Interviewer: What is the target?

Designer: It is POP5 from the fungus Apiospora, a protein subunit of the RNA-processing enzymes ribonuclease P and MRP.

Interviewer: And the site?

Designer: A mostly helical patch with aromatic, polar and charged side chains. The structures and outcomes here all come from a model, with nothing measured in a lab.

Interviewer: The target sequence is: MVRIKERYLLVNILYPSEIGLKPGVPDVVVINQPTTDKLKPQALLNGIRAEVAHTFGDFGSGALEGGGLQVKYLSTATSTFILRITRAQYRMLWTALTFMDHVPVRDGKPCTFRVVHVSGTIRKVEEAAIRHARDLMFAVKDQAGEKEKATLEAMFGQAKRTRQAAAMPAPLNVDDDSGDEDMVDISDD

The starting binder, a nanobody of 116 residues, is: QVQLVESGGGLVQPRGSLRLSCAASGFTFSDYLMSWYRQAPGKEREMVSTIADIANFTNYSDSVKGRFTISRDNAKNTVYLHMNSLKPEDTAVYYCNARYKSLNPWGQGTQVTVSS

Predicted starting complex, target first:
Amino acid sequence: MVRIKERYLLVNILYPSEIGLKPGVPDVVVINQPTTDKLKPQALLNGIRAEVAHTFGDFGSGALEGGGLQVKYLSTATSTFILRITRAQYRMLWTALTFMDHVPVRDGKPCTFRVVHVSGTIRKVEEAAIRHARDLMFAVKDQAGEKEKATLEAMFGQAKRTRQAAAMPAPLNVDDDSGDEDMVDISDD
Amino acid sequence: QVQLVESGGGLVQPRGSLRLSCAASGFTFSDYLMSWYRQAPGKEREMVSTIADIANFTNYSDSVKGRFTISRDNAKNTVYLHMNSLKPEDTAVYYCNARYKSLNPWGQGTQVTVSS
């Protein structure tokens, strides 16, 4: 029996073009702000399919359908989602995500989609999301002064109870899932 | 001001080889997805091969897999298509394409003719 190997991609929706538009708010908070509630799983899938068709034509569209693309998780409050696709097609999916430049809804804001982690299991992606959230908290504290740190601790007090859902920027690491994986290095651009 | 200039096309016999080059200027080359397309007379333009540094992605149409190899040299802002084991059905104008977000420039094309 042939088992199709799958990949899970942890993706953040980031807003780098909004830096400086909210005085007094640290840049890391602005970049990681919530996305629109109009972004539903189907809209995300339609946007990804449109990008693949635009960039790779009918060939890419067929490969994407054969790859079984699914949205496994989407949180607009944390601007985070998880996609599932076959191992054969995840690099094409990643490329398409990187080229998308707007939230795929009517009048969607300019944004960047960043693949934060790729793993063969959803458990490893969840672990990466937790690690990513921790690294974001350190980055926020490093950018904040002592008074701002106290303010951020008050703001994130609720987040301590919901930290398992939070997403944070961090260098991407590709897990060795069962010792049979491609090494994937995601550098910041 | 983005420009793409293809070269290396020509007449070649079946089972021969050619290397196409596409020199790019006016942009940060490493950010772009680079592609080769081709168009035979009376047919629609079709994708031949694509390369991006993002995710170390390469792709080939089924008709050229195993015979053609795409590569890029970011220091020279150039993408290559190494074509081996050429067949008469590979006869076409080959176009270079670059893509980054909404930008999608094309080159003027270079003719490849494989005569039997």

Numbering is sequential along each chain, with no antibody scheme. The first step pairs Ile54Tyr and Phe57Glu in the binder's CDR2 loop. What do the old residues touch?

Designer: That is unknown, because the model cannot place the starting binder reliably. The pair is computed to be unfavorable, and the placement remains uncertain, so there are no contacts to explain why. The start remains the working design, against which the next mutation is judged.

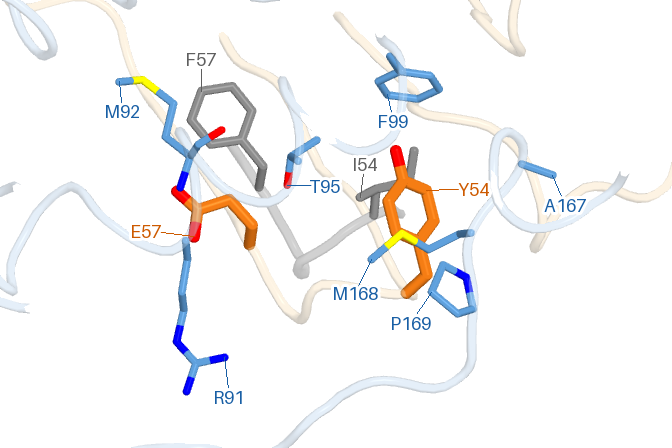
Ile54Tyr and Phe57Glu with target Arg91, Met92, Thr95 and Phe99, old side chains in gray, new ones in orange and target residues in blue. The close-ups each come from a single predicted structure, whose polar contacts are dashed; the description keeps to bonds found in a majority of the models.

Interviewer: What about Leu33Tyr in CDR1 with Phe57Ser, again with no known contacts?

Designer: Together they are predicted to diminish binding. No dependable pose emerges, and the effects of the two mutations cannot be separated.

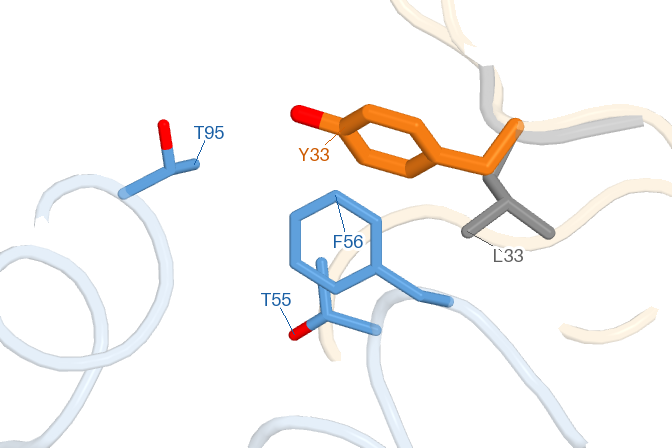
Leu33Tyr with target Thr55, Phe56 and Thr95, the old binder laid onto the new pose.

Interviewer: And Phe57Arg alone, trading that ring for a positive charge?

Designer: It is predicted to destabilize the complex. The binder still has no clear position, so any structural reason would be a guess.

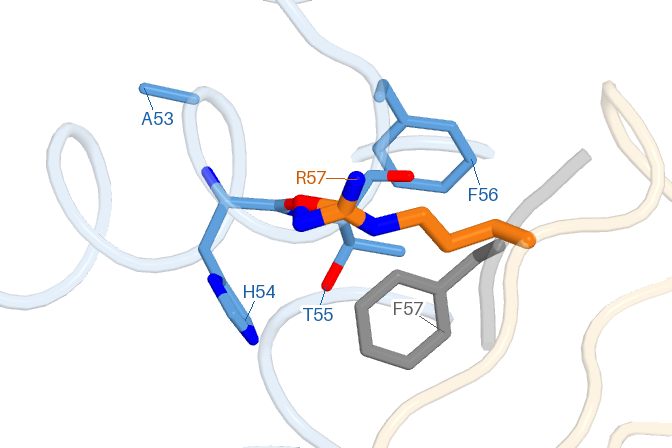
Phe57Arg with target Ala53, His54, Thr55 and Phe56, the old binder laid onto the new pose.

Interviewer: How does Ile54Pro fare, with the isoleucine's partners still unknown?

Designer: The mutation is computed to be unfavorable. Proline restricts a loop's backbone, but with the pose unresolved I cannot say whether that is the cause.

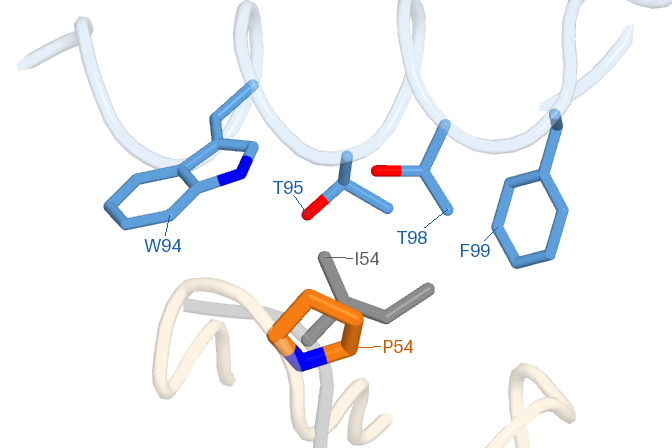
Ile54Pro with target Trp94, Thr95, Thr98 and Phe99.

Interviewer: Then Phe57Leu, swapping the unplaced ring for a branched aliphatic side chain?

Designer: This is predicted to boost binding greatly, and it becomes the working design. The binder now has a credible pose, with Leu57 nestled against the target's Phe56, Arg91, Met92 and Thr95. That spot probably wants a moderately sized hydrophobic group. Phenylalanine may be too bulky or rigid, while arginine and glutamate bring charge and serine offers little surface, though those two were only tried alongside other mutations.

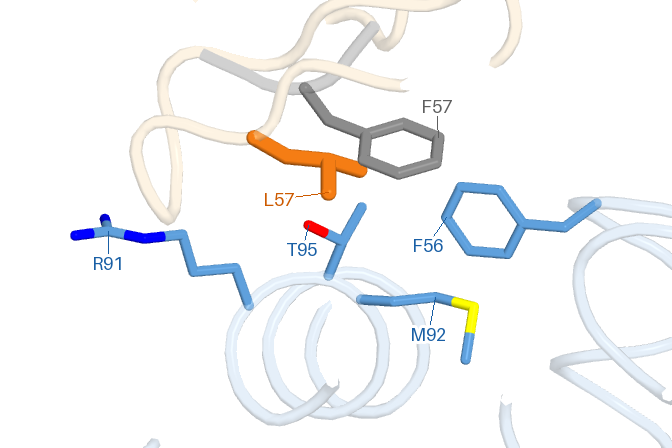
Phe57Leu with target Phe56, Arg91, Met92 and Thr95.

Interviewer: Next is Ile54His. Where does the isoleucine sit in this pose?

Designer: It rests on the target's Trp94, Thr98 and Phe99. Histidine there is predicted to destabilize the complex severely, and the pose becomes uncertain again. A flat, polar ring is likely a poor substitute for an aliphatic group beside those aromatics.

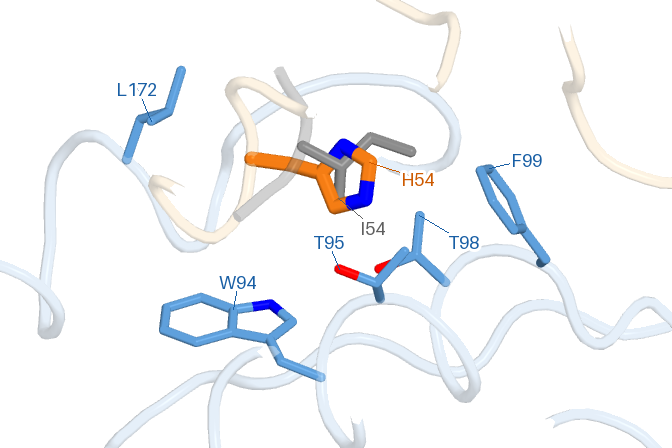
Ile54His with target Trp94, Thr95, Thr98 and Phe99.

Interviewer: What does Asn56Ser do in the same loop?

Designer: The binder's Asn56 only grazes target Arg91. Predicted binding is essentially unchanged, and serine makes the same glancing contact, suggesting that this side chain contributes little. The working design keeps asparagine.

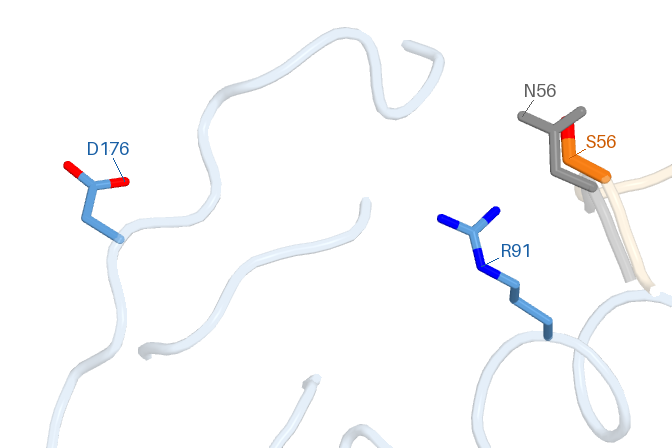
Asn56Ser with target Arg91 and Asp176.

Interviewer: Now Ala55Ile in CDR2 with Arg99Tyr in CDR3. What is at stake?

Designer: Ala55 lies against the target's Arg91 and Trp94, and its backbone hydrogen-bonds to that arginine. The binder's Arg99 hydrogen-bonds to target His54 and leans on it, as well as on target Thr55 and Phe99. The pair is computed to be strongly unfavorable, leaving no trustworthy pose. Isoleucine may crowd a tight spot, or tyrosine may fail to replace arginine's flexible reach. This step cannot tell which.

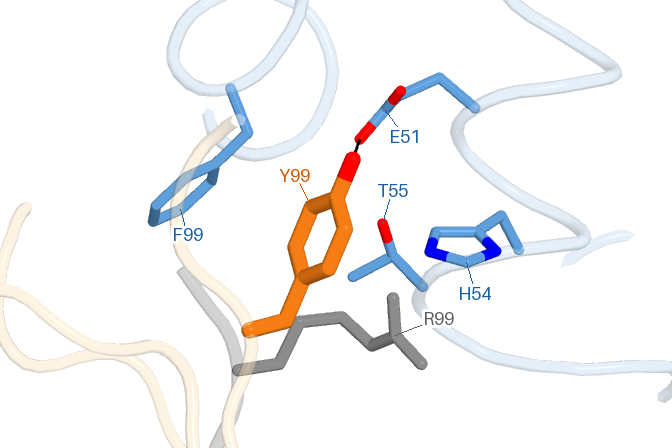
Arg99Tyr with target Glu51, His54, Thr55 and Phe99.

Interviewer: What about Ile54Val, shortening the side chain that meets target Trp94, Thr98 and Phe99?

Designer: It is computed to be about neutral, so isoleucine stays. Valine keeps the contact with target Thr98 and gains a backbone hydrogen bond to Thr95, but no longer reaches the two aromatics. The bond may offset the lost packing, and valine preserves the branched, nonpolar character that histidine lacks.

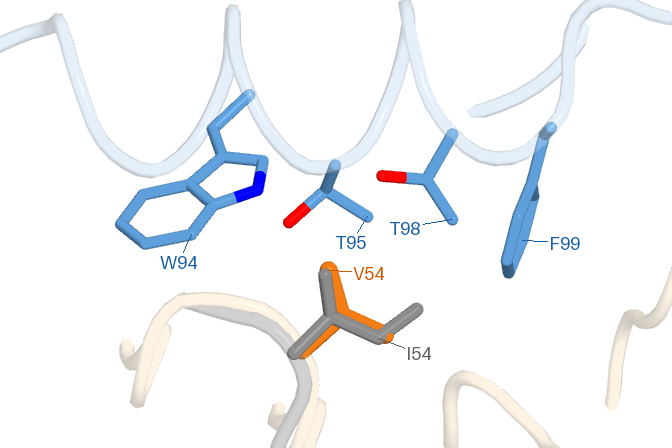
Ile54Val with target Trp94, Thr95, Thr98 and Phe99.

Interviewer: And Leu33Ile, which only moves a branch point?

Designer: Leu33 sits against the target's Phe56 and Phe99. The swap is predicted to diminish binding. Isoleucine keeps both partners and adds target Thr95, so the contacts alone do not explain it. Branching next to the backbone may fit less comfortably here.

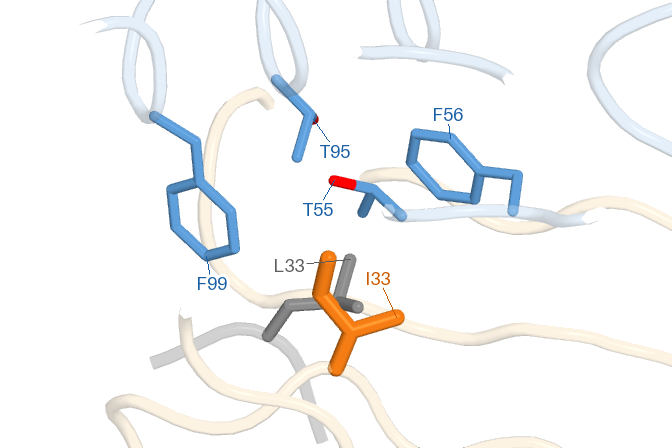
Leu33Ile with target Thr55, Phe56, Thr95 and Phe99.

Interviewer: How about Ala55Pro on its own?

Designer: This replaces the alanine that touches target Trp94 and hydrogen-bonds through its backbone to Arg91. It is predicted to destabilize the complex sharply, and the model loses confidence in the pose. Proline's ring may bend the loop away from the shape that bond needs.

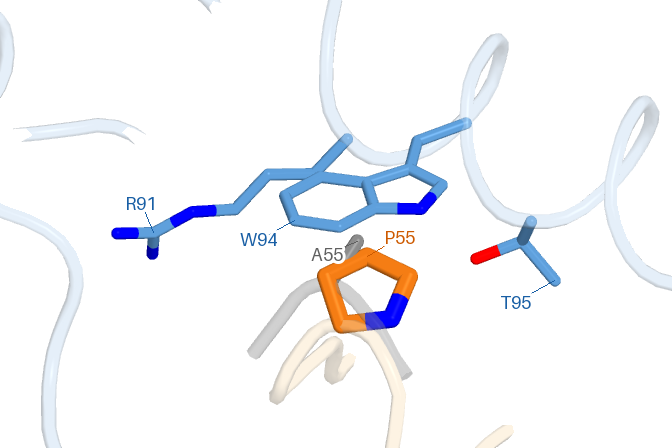
Ala55Pro with target Arg91, Trp94 and Thr95.

Interviewer: And Ala55Gly, removing the methyl group that lies on target Arg91 and Trp94?

Designer: That is computed to be highly unfavorable too, again without a reliable pose. Glycine gives up the packing and loosens the backbone. Taken with proline, and less directly isoleucine, it suggests that this position needs a small side chain on a backbone that is neither locked nor floppy.

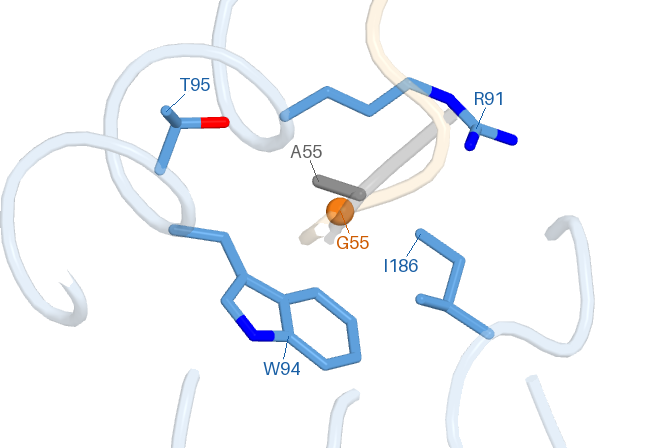
Ala55Gly with target Arg91, Trp94 and Thr95.

Interviewer: The next step combines Asp31Thr in CDR1 with Arg99Val.

Designer: Asp31 just brushes target Phe99, while the binder's Arg99 has its hydrogen bond to target His54 and its packing there and on Thr55 and Phe99. The combination is predicted to diminish binding greatly, and the placement becomes unclear. I suspect the valine, which is short and has no side-chain hydrogen-bond donor, but neither mutation is tested alone.

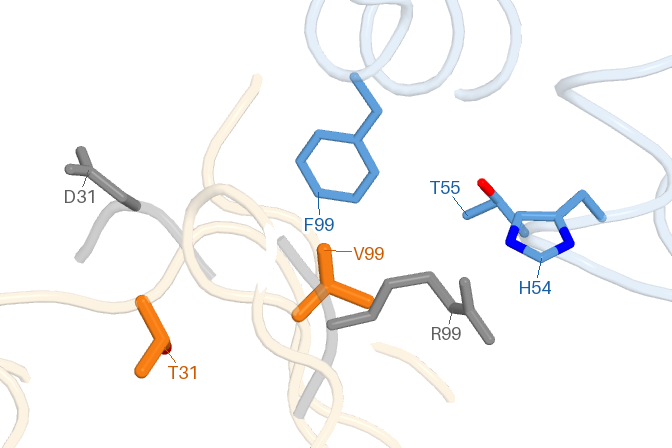
Asp31Thr and Arg99Val with target His54, Thr55 and Phe99, the variant laid onto the earlier design's pose.

Interviewer: What about Thr50Leu in CDR2 with Arg99Lys?

Designer: Thr50 touches target Phe56, and Arg99 still spans target His54, Thr55 and Phe99. This pair is predicted to stabilize the complex, and both mutations enter the working design. Leu50 reaches the target's Phe59 as well as Phe56. Lys99 lets go of target His54 and Phe99, but lies along Thr55 and hydrogen-bonds to its backbone. Either mutation could account for the gain. Unlike tyrosine and valine, lysine retains a long, positively charged donor, which may be what position 99 needs.

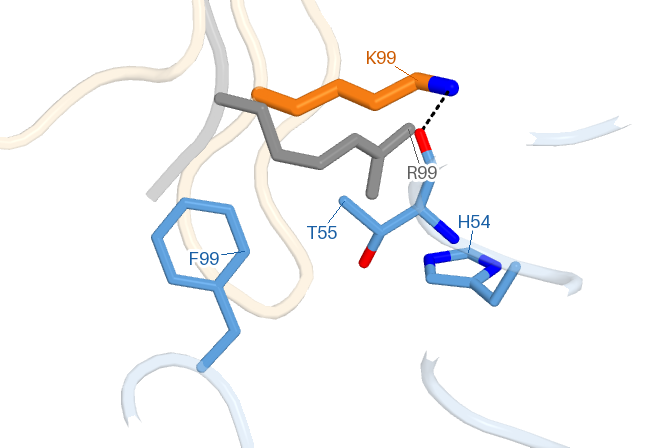
Arg99Lys with target His54, Thr55 and Phe99.

Interviewer: Then Leu33Val with Ile54Ser. What do those residues touch now?

Designer: Leu33 still meets target Phe56 and Phe99. Ile54 covers target Trp94, Thr95, Thr98 and Phe99, with a backbone hydrogen bond to Thr95. The step is computed to be very unfavorable.

Val33 keeps both phenylalanines and adds target Thr55. Ser54 holds on to target Thr95 and hydrogen-bonds to Thr98, but leaves the aromatics. The binder's Lys99 and Lys101 gain hydrogen bonds to target His54, while Lys101 slips off target Phe99. The added polar contacts apparently do not make up for poorer nonpolar packing. Valine at 54 also left those aromatics without a predicted cost, so serine's polarity may matter, as may the branching of Val33, which resembles that of Ile33.

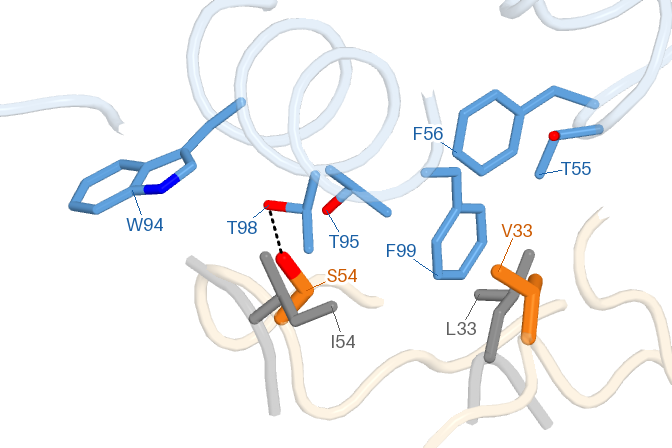
Leu33Val and Ile54Ser with target Thr55, Phe56, Trp94, Thr95, Thr98 and Phe99.

Interviewer: And Leu50Asp, putting a negative charge where leucine meets target Phe56 and Phe59?

Designer: It is predicted to boost binding, and it is carried forward. Asp50 makes only slight contact with target Phe56, while the binder's Leu57 regains its contact with target Thr95. The contacts do not really explain the gain, since no salt bridge or hydrogen bond appears. A shorter side chain may let the loop settle better, and leucine's extra packing seems dispensable.

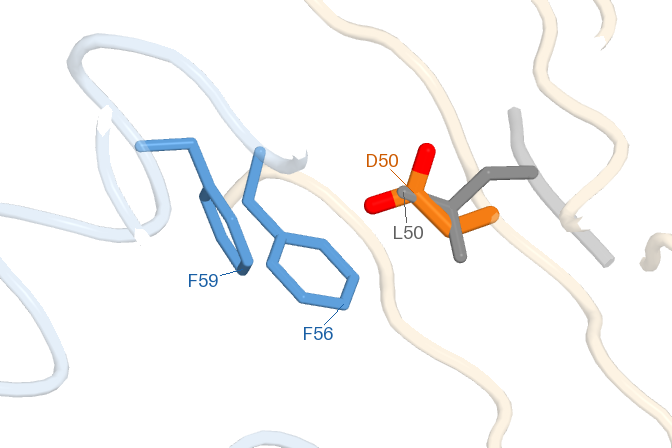
Leu50Asp with target Phe56 and Phe59.

Interviewer: Which design is best overall?

Designer: That one, which differs from the start by Thr50Asp, Phe57Leu and Arg99Lys. It is predicted to bind far better than the start, although the modelled interface is only moderately certain.

Its sequence is: QVQLVESGGGLVQPRGSLRLSCAASGFTFSDYLMSWYRQAPGKEREMVSDIADIANLTNYSDSVKGRFTISRDNAKNTVYLHMNSLKPEDTAVYYCNAKYKSLNPWGQGTQVTVSS

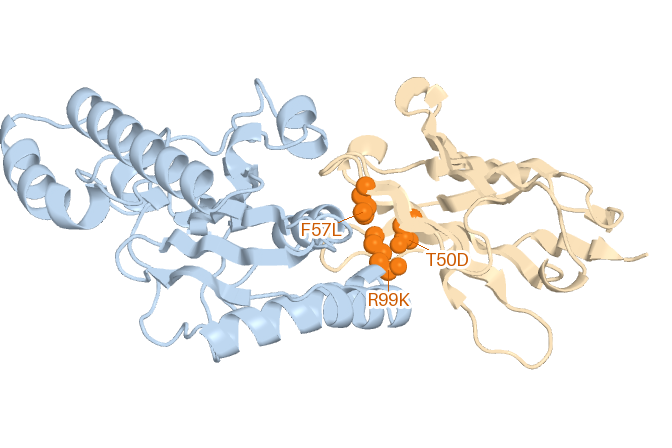
The whole final complex, with the target in pale blue, the binder in pale orange and the side chains that differ from the start as orange spheres.

Interviewer: So what does this target want from a binder?

Designer: The predictions favor well-fitted aliphatic side chains against its aromatic patch. The clearest case is leucine at binder position 57, against target Phe56, Arg91, Met92 and Thr95. They also favor leucine at 33, on target Phe56 and Phe99, and isoleucine or valine at 54, near target Thr98. Alanine suits 55, where the backbone bonds to target Arg91.

Position 99 appears to want a long, positive donor, with lysine reaching the backbone of target Thr55. Aspartate is preferred to leucine at 50, and 56 accepts asparagine or serine. The binder's Met47 and Asn59 rest on target Phe59, and its Tyr100 and Lys101 on target Phe99, but none of those was varied.

The predictions argue against phenylalanine or arginine at 57, histidine or proline at 54, glycine or proline at 55, and isoleucine at 33. Serine at 54 and tyrosine or valine at 99 are suspect on paired mutations alone. Throughout, they favor a good fit over simply adding contacts.